# Shaping a minibinder against General stress protein 16O

An arginine stands at the edge of a hydrophobic patch on General stress protein 16O from Planctomycetia, offering a binder both a positive charge and a long stem to lie against.

The target, possibly one domain of the protein: MSRQTAIAKLRAVLFQRRELIRSALRGDLHALRQLKNASGELADVALDSSDEEVSSQRAELESHELDAIDNALSRMNSGKFGNCEGCDKKIPLARLEILPFATLCIACQVKLENSGFADWTELTSSA

The starting design, a 73-residue minibinder with two helices: DEEEENKFYSESRKEFKNQFKSTRKKYKAFGKKNGISKKNMKKIIKIVYLIMQQEFIPYIRKLEKKLVKKRQQ

Here is the predicted structure of the unmutated complex.
């Protein structure tokens, strides 16, 4: 499979996932509340951390993952997706298949994490 | 090297799939026992998947750090 074909498949996956997050989280919160209302002790056990956690996790999921998906899609549109922002080398497809939001190769990502900076631009301005 | 990284990511992806399969089975059994609709169970399982994926990312980054450190030795 060509790299360009693999990226096109990742783009389709990200579109589908974005739509899933937007519609399913609103609907899934409703479904979880119905489960809690319709069931007694067992539904409370299954939902105790999920009802409050789902509300907090929905906000966090919408904030973090939707932003990450939009950033990845923007990078695909500009032709920058899959290129490491630190070293400009191609990020392996195997890494992108697990971490489609990755903007750094494994080496640059670890260097950034060891540096204590929040993003690559802070690291390069200190060099 | 590239072969080592590909093996690491392939094994990591399989690990996540196995953990999710196990967790999905648990929730499906709970839903069947408690009469939860197939439509609602599908929604619940989607939320579980999203949470598990979100937790898997920092776990993978921790393992990536160990992999890179091992190369420098």
């Amino acid at each position: 499979m060509s790299r360009q074909t693999a990226i096109a498949k990742l783009r389709a996956v990200l579109f589908q996932r974005r739509e899933l997050i937007r519609s399913a989280l609103r609907g899934d919160l409703h479904a979880l509340r119905q489960l809690k209302n319709a069931s007694g002790e067992l539904a409370d056990v299954a939902l105790d951390s999920s009802d409050e956690e789902v509300s907090s996790q929905r906000a966090e999921l919408e904030s973090h993952e939707l932003d990450a998906i939009d950033n990845a899609l923007s990078r695909m549109n500009s032709g920058k997706f899959g290129n490491c922002e630190g070293c400009d080398k191609k990020i392996p497809l195997a890494r992108l298949e697990i971490l489609p939001f990755a903007t750094l190769c494994i080496a640059c990502q670890v260097k950034l994490e060891n540096s204590g900076f929040a993003d690559w631009t802070e690291l390069t301005s200190s060099a | 090297d590239e072969e080592e990284e590909n093996k690491f990511y392939s094994e990591s992806r399989k690990e996540f799939k196995n953990q999710f399969k196990s967790t999905r089975k648990k929730y499906k059994a709970f839903g069947k026992k408690n009469g939860i609709s197939k439509k609602n169970m599908k929604k619940i399982i989607k939320i579980v998947y999203l949470i598990m994926q979100q937790e898997f990312i920092p776990y993978i980054r921790k393992l990536e750090k160990k992999l890179v450190k091992k190369r420098q030795q």

All structures here, and every gain or loss in binding, come from computation rather than experiment. Each mutant is made from the best design so far, called the reference, and compared with it.

## The R95 patch and its surroundings

The first mutant combines Y9L and K65H. The binder's Y9 lies against the target's A94, R95 and I98 and hydrogen-bonds to R95, while its K65 rests on the target's V110. The pair is predicted to impair binding severely. No reliable binding arrangement emerges, perhaps because leucine lacks the tyrosine's broad ring and hydroxyl, though K65H may contribute.

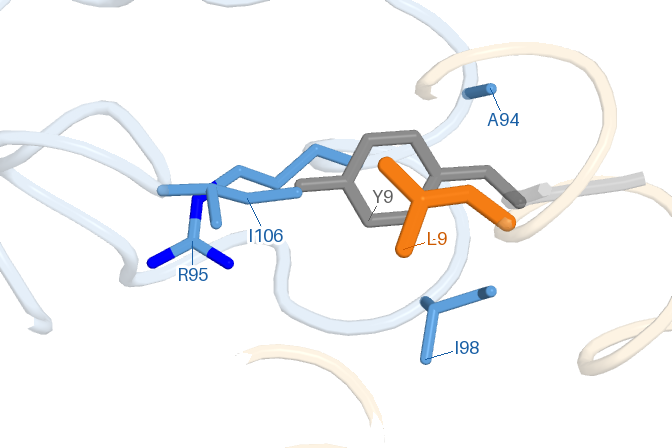
Y9L, with the old side chain in gray, the new one in orange, and target residues A94, R95, I98 and I106 in blue. Only one of the repeated predictions is pictured each time, with dashes for its possible hydrogen bonds; the text goes by what most predictions agree on, which may be fewer bonds.

Next come F30Y and R61Y. F30 contacts the target's L42, and R61 only grazes its Q109 and E113. This mutant is more likely to bind, by the model, and becomes the reference. Y61 settles against the target's L99, Q109 and E113, Y30 brushes its L35 and S39, and the binder's K26 and Y27 now cover L42. The ring at 61 plausibly adds useful packing, but neither edit is tested alone.

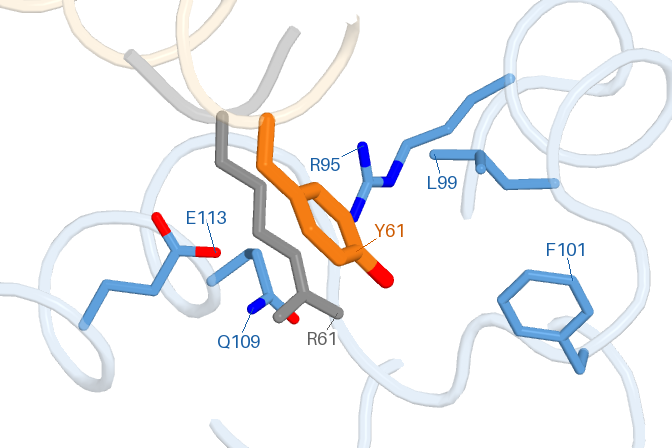
R61Y beside target residues L99, Q109 and E113.

N34H changes a residue with no lasting contact, and E64R changes one that forms a salt bridge with the target's R95 and leans on its I106. Together they are expected to hurt greatly. The binder can no longer be placed with confidence, probably because a positive charge now faces R95.

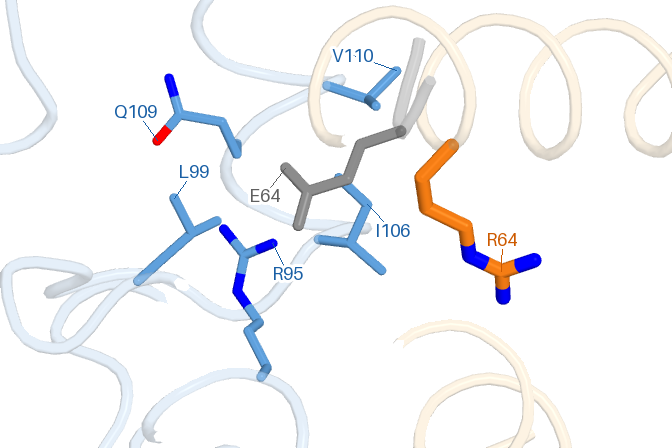
E64R near the target's R95 and I106.

## Along the binder's second helix

I47T and F56M alter two hydrophobic contacts: I47 meets the target's D28, L29 and L32, and F56 meets its I98. The edits are predicted to be harmless but bring no gain, so the reference stands. T47 retains only L32, and M56 still reaches I98, suggesting some latitude at both positions.

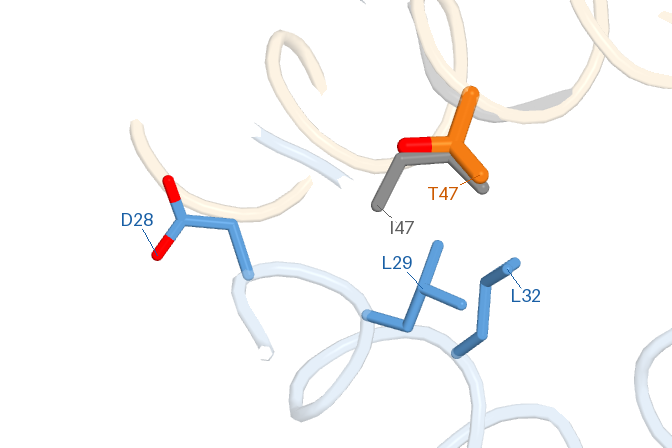
I47T with target residues D28, L29 and L32.

Another mutant pairs F56L, at that same contact with I98, with E55G, where the glutamate has no steady partner. Predicted binding is about unchanged, and neither edit is kept. L56 holds on to I98 and G55 stays unengaged. Several hydrophobic side chains apparently serve at 56.

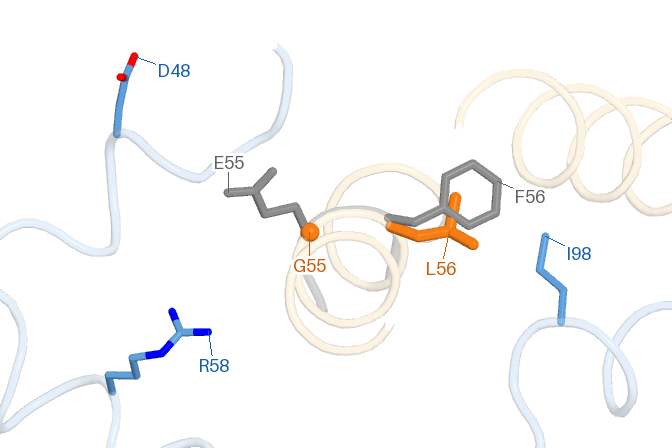
F56L and E55G, shown with the target's D48, R58 and I98.

Q53D and I60F replace a glutamine lying along the target's R17 and an isoleucine nestled against its I98 and L99. By the model, this mutant is far less likely to bind. Its placement is uncertain, so contacts cannot explain the result. Aspartate might seem a good partner for R17, but it may be too short, or phenylalanine too bulky at 60.

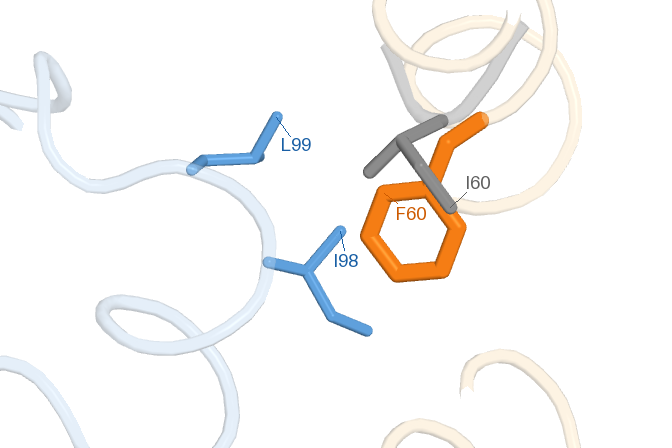
I60F next to the target's I98 and L99.

Q54T and P58L fall a helical turn apart. Q54 hydrogen-bonds to the target's R58 and E65, whereas the binder's P58 makes no sustained contact. The combination is predicted to improve binding and is carried forward. T54 keeps a hydrogen bond to E65 and touches the target's L61, while L58 reaches its W120 and T124. Leucine probably adds hydrophobic contact and suits a helix better than proline, although the threonine may share the credit.

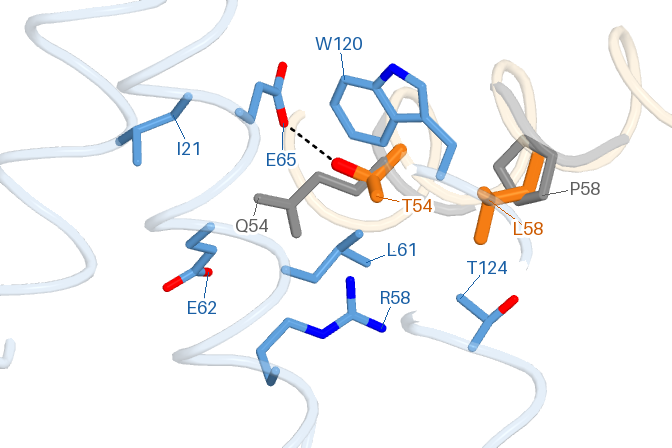
Q54T and P58L among target residues L61, E65, W120 and T124.

## Around the target's L99 and its acidic pair, D48 and E62

N6L alters a residue that skims the target's P92 and A94, and E64L removes the carboxylate paired with its R95. The result is predicted to be very harmful, with no dependable structure for the complex. Leucine could in principle still meet the target's I106, but it cannot form the salt bridge, which is the likely loss.

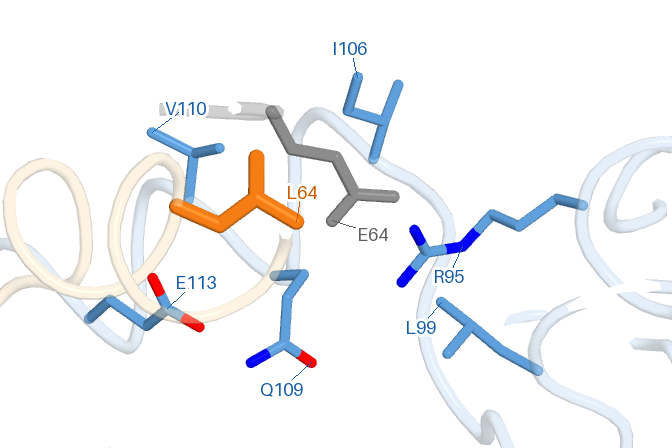
E64L laid onto the earlier design's pose, near target residues R95, L99 and I106.

In the reference, the binder's N40 hydrogen-bonds to the target's Q34, and Y61 lies against the target's L99, Q109 and W120. Making N40S and Y61H is expected to hurt, so both are dropped. S40 has no regular partner, and H61 only brushes L99, Q109 and E113. Both smaller side chains seem to fall short of the surface.

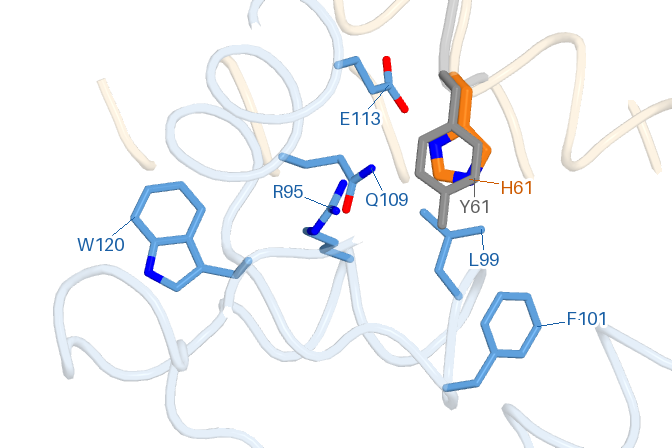
Y61H with the target's L99, Q109, E113 and W120.

Y61L changes the same tyrosine, together with I51R, where isoleucine rests on the target's V45 and A46. The mutant is about as likely to bind as the reference, by the model, and is not adopted. R51 forms salt bridges with the target's D48 and E62 and a hydrogen bond to its A46 backbone, but lies near its positive R58. L61 contacts the target's L99 and T121. A gain at one position may offset a loss at the other.

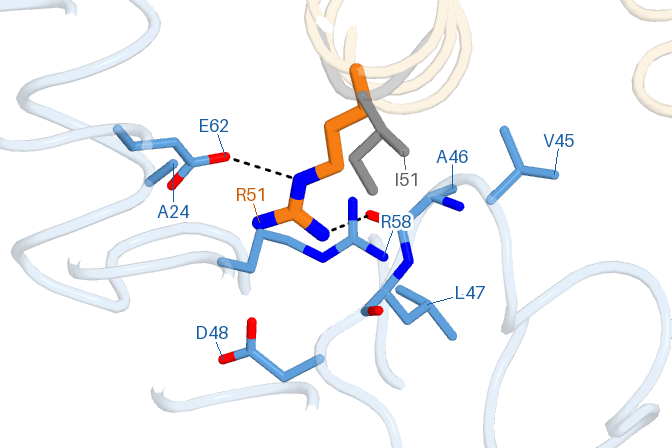
I51R amid target residues A46, D48, R58 and E62.

I57D and Y61V edit the isoleucine covering the target's L99 and F101 and the tyrosine that shares L99. Binding is predicted to be greatly impaired, and the model finds no convincing fit. Burying a charge against hydrophobic residues is probably costly, and valine may also be too small to stand in for tyrosine.

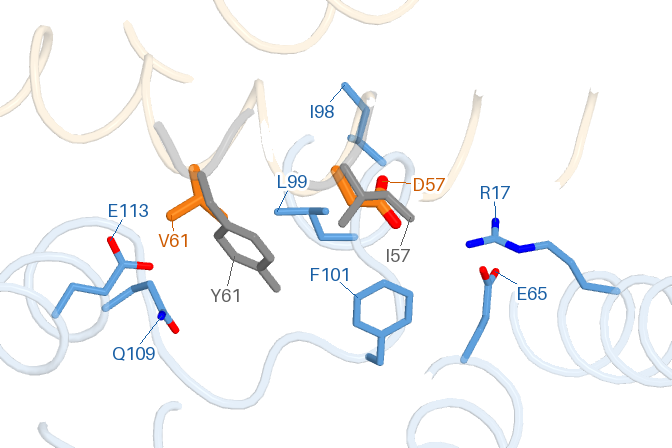
I57D and Y61V by the target's L99, F101 and Q109.

Q53Y and K65R enlarge two side chains: Q53 lies on the target's R17, and K65 on its V110 and E113. The expected effect is neutral, and the reference stays. Y53 keeps R17 and hydrogen-bonds to the backbone of the target's I98, while R65 loses V110 but forms a salt bridge with E113. New polar bonds need not bring a net gain, perhaps because they replace bonds to water.

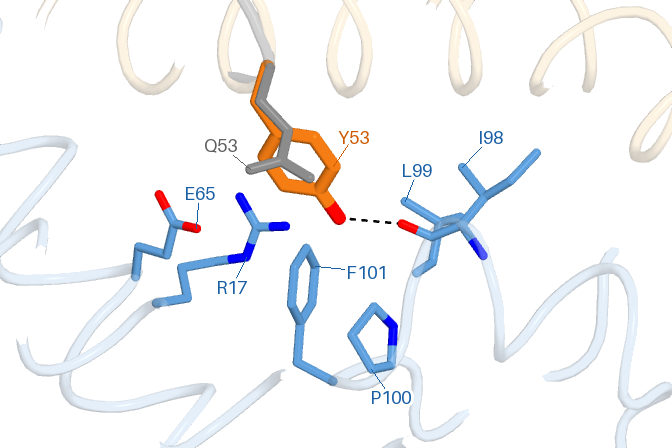
Q53Y alongside target residues R17 and I98.

## The target's W120 and I106

L58Y replaces the leucine resting on the target's W120 and T124, and L67N replaces one at the fringe of its I106. This mutant is much less likely to bind, according to the model. Neither new residue holds a contact with the target. Tyrosine may not fit where leucine does, or asparagine may weaken the binder's helix.

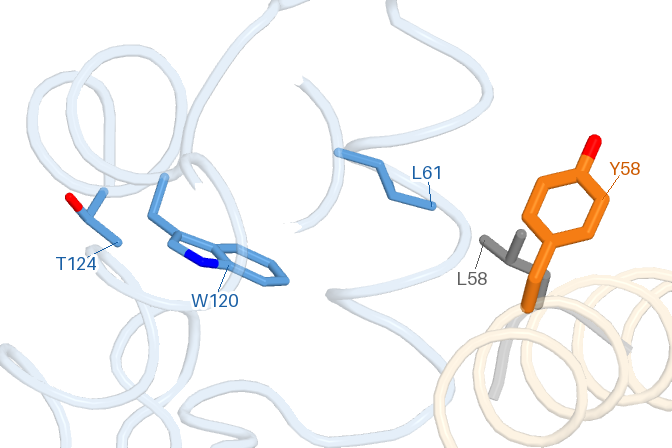
L58Y with the target's L61, W120 and T124.

Y9G removes the side chain spanning the target's A94, R95 and I98, while I36F changes a loop residue with no stable contact. The edits are expected to hurt badly, and they leave the binder's position unresolved. As with Y9L, loss of the ring and its hydrogen bond is the likeliest cause, though again a second edit is present.

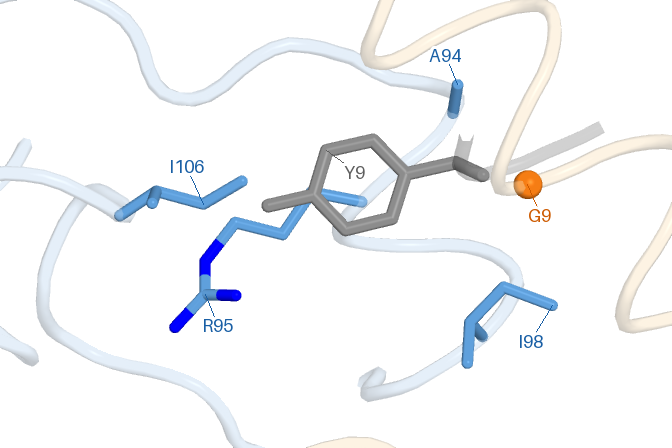
Y9G facing target residues A94, R95 and I98.

N6I and E64H return to the light contact with the target's P92 and A94 and the salt bridge with its R95. They are predicted to be strongly harmful. No trustworthy complex results, and histidine, which is mostly uncharged, presumably cannot replace glutamate as the partner of R95.

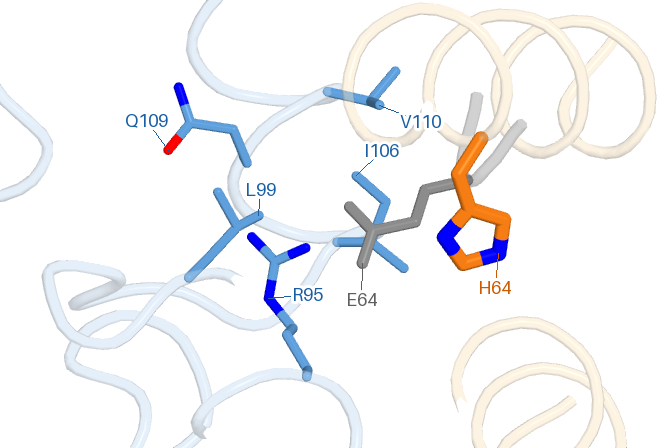
E64H beside the target's R95 and I106.

E5K reverses a charge that just reaches the target's P92 and I106, and E64W puts a large ring where glutamate meets R95. The model makes this mutant far less likely to bind and gives it no settled position. Positive, aliphatic and aromatic replacements at 64 have now all accompanied large predicted losses, which points to the missing carboxylate.

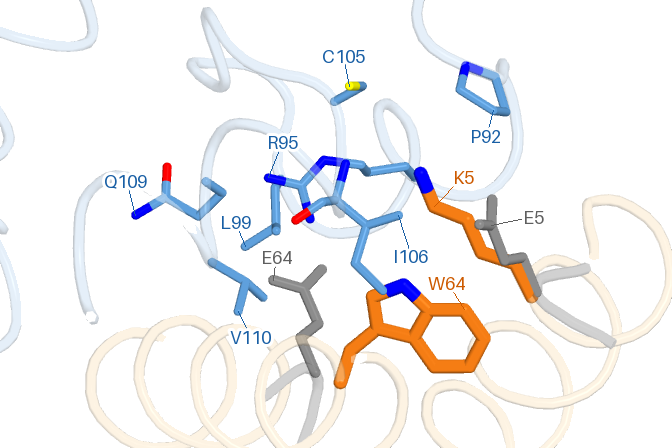
E64W and E5K laid onto the earlier design's pose, with target residues P92, R95 and I106.

E5R and E55A remove two peripheral glutamates, E5 near the target's P92 and I106 and E55 grazing its R58. The pair is predicted to impair binding sharply, and no clear binding mode remains. Such faint contacts do not explain so large an effect. One possibility is that a more positive binder is less welcome near the target's arginines.

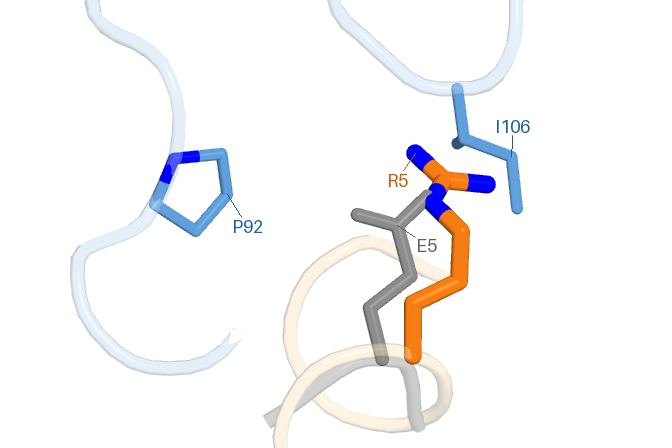
E5R close to the target's P92 and I106.

## The target's surface from E41 to E62

T23V changes a residue with no persistent contact, and I51R again replaces the isoleucine on the target's V45 and A46. This pairing is predicted to be helpful and becomes the reference. R51 again bridges to the target's D48 and E62 and bonds to its A46 backbone, despite the nearby R58. V23 only skims the target's E41, which now forms a salt bridge with the binder's K26. The arginine's network plausibly pays off when Y61 is retained, but T23V may contribute too.

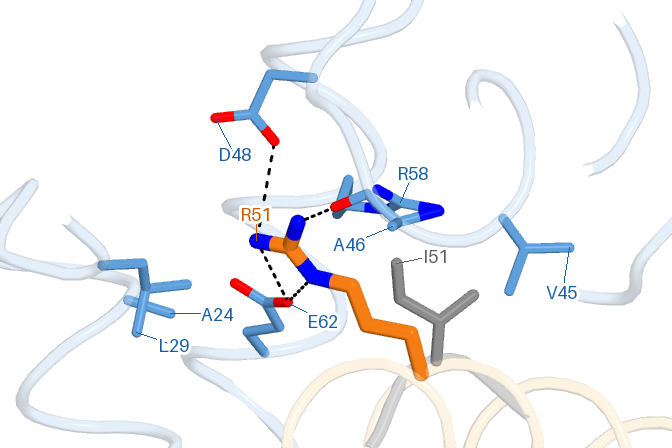
I51R surrounded by target residues V45, A46, D48, R58 and E62.

## The whole interface

The best design carries T23V, F30Y, I51R, Q54T, P58L and R61Y. By the model, it is far more likely to bind than the starting design, and its interface is predicted with confidence.

Its sequence: DEEEENKFYSESRKEFKNQFKSVRKKYKAYGKKNGISKKNMKKIIKIVYLRMQTEFILYIYKLEKKLVKKRQQ

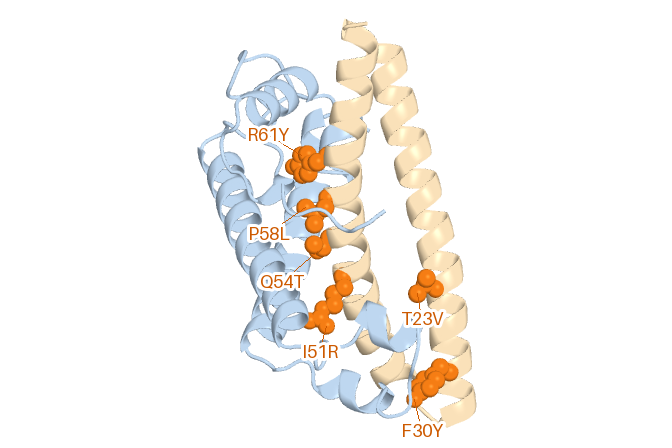
The final complex, with the target in pale blue, the binder in pale orange and side chains that differ from the start as orange spheres.

Because the edits come in pairs, preferences at single positions are inferences. At the target's R95, the predictions favor a binder with glutamate at 64 for the salt bridge and tyrosine at 9 for packing and a hydrogen bond. Over the target's I98, L99 and F101, they favor hydrophobic side chains: isoleucine at 57 and 60, tyrosine or perhaps leucine at 61, and phenylalanine, leucine or methionine at 56.

Elsewhere they favor leucine at binder position 58 against the target's W120, threonine at 54 bonding to its E65, and arginine at 51 reaching its D48 and E62. Tyrosines at 27 and 30 cover the target's L35 and L42.

The changes to avoid, by these predictions, are losing the binder's E64 or Y9, putting a charge at 57, and placing an aromatic ring at 58 or 60. A positive charge at 5, aspartate at 53, and histidine or valine at 61 also call for caution.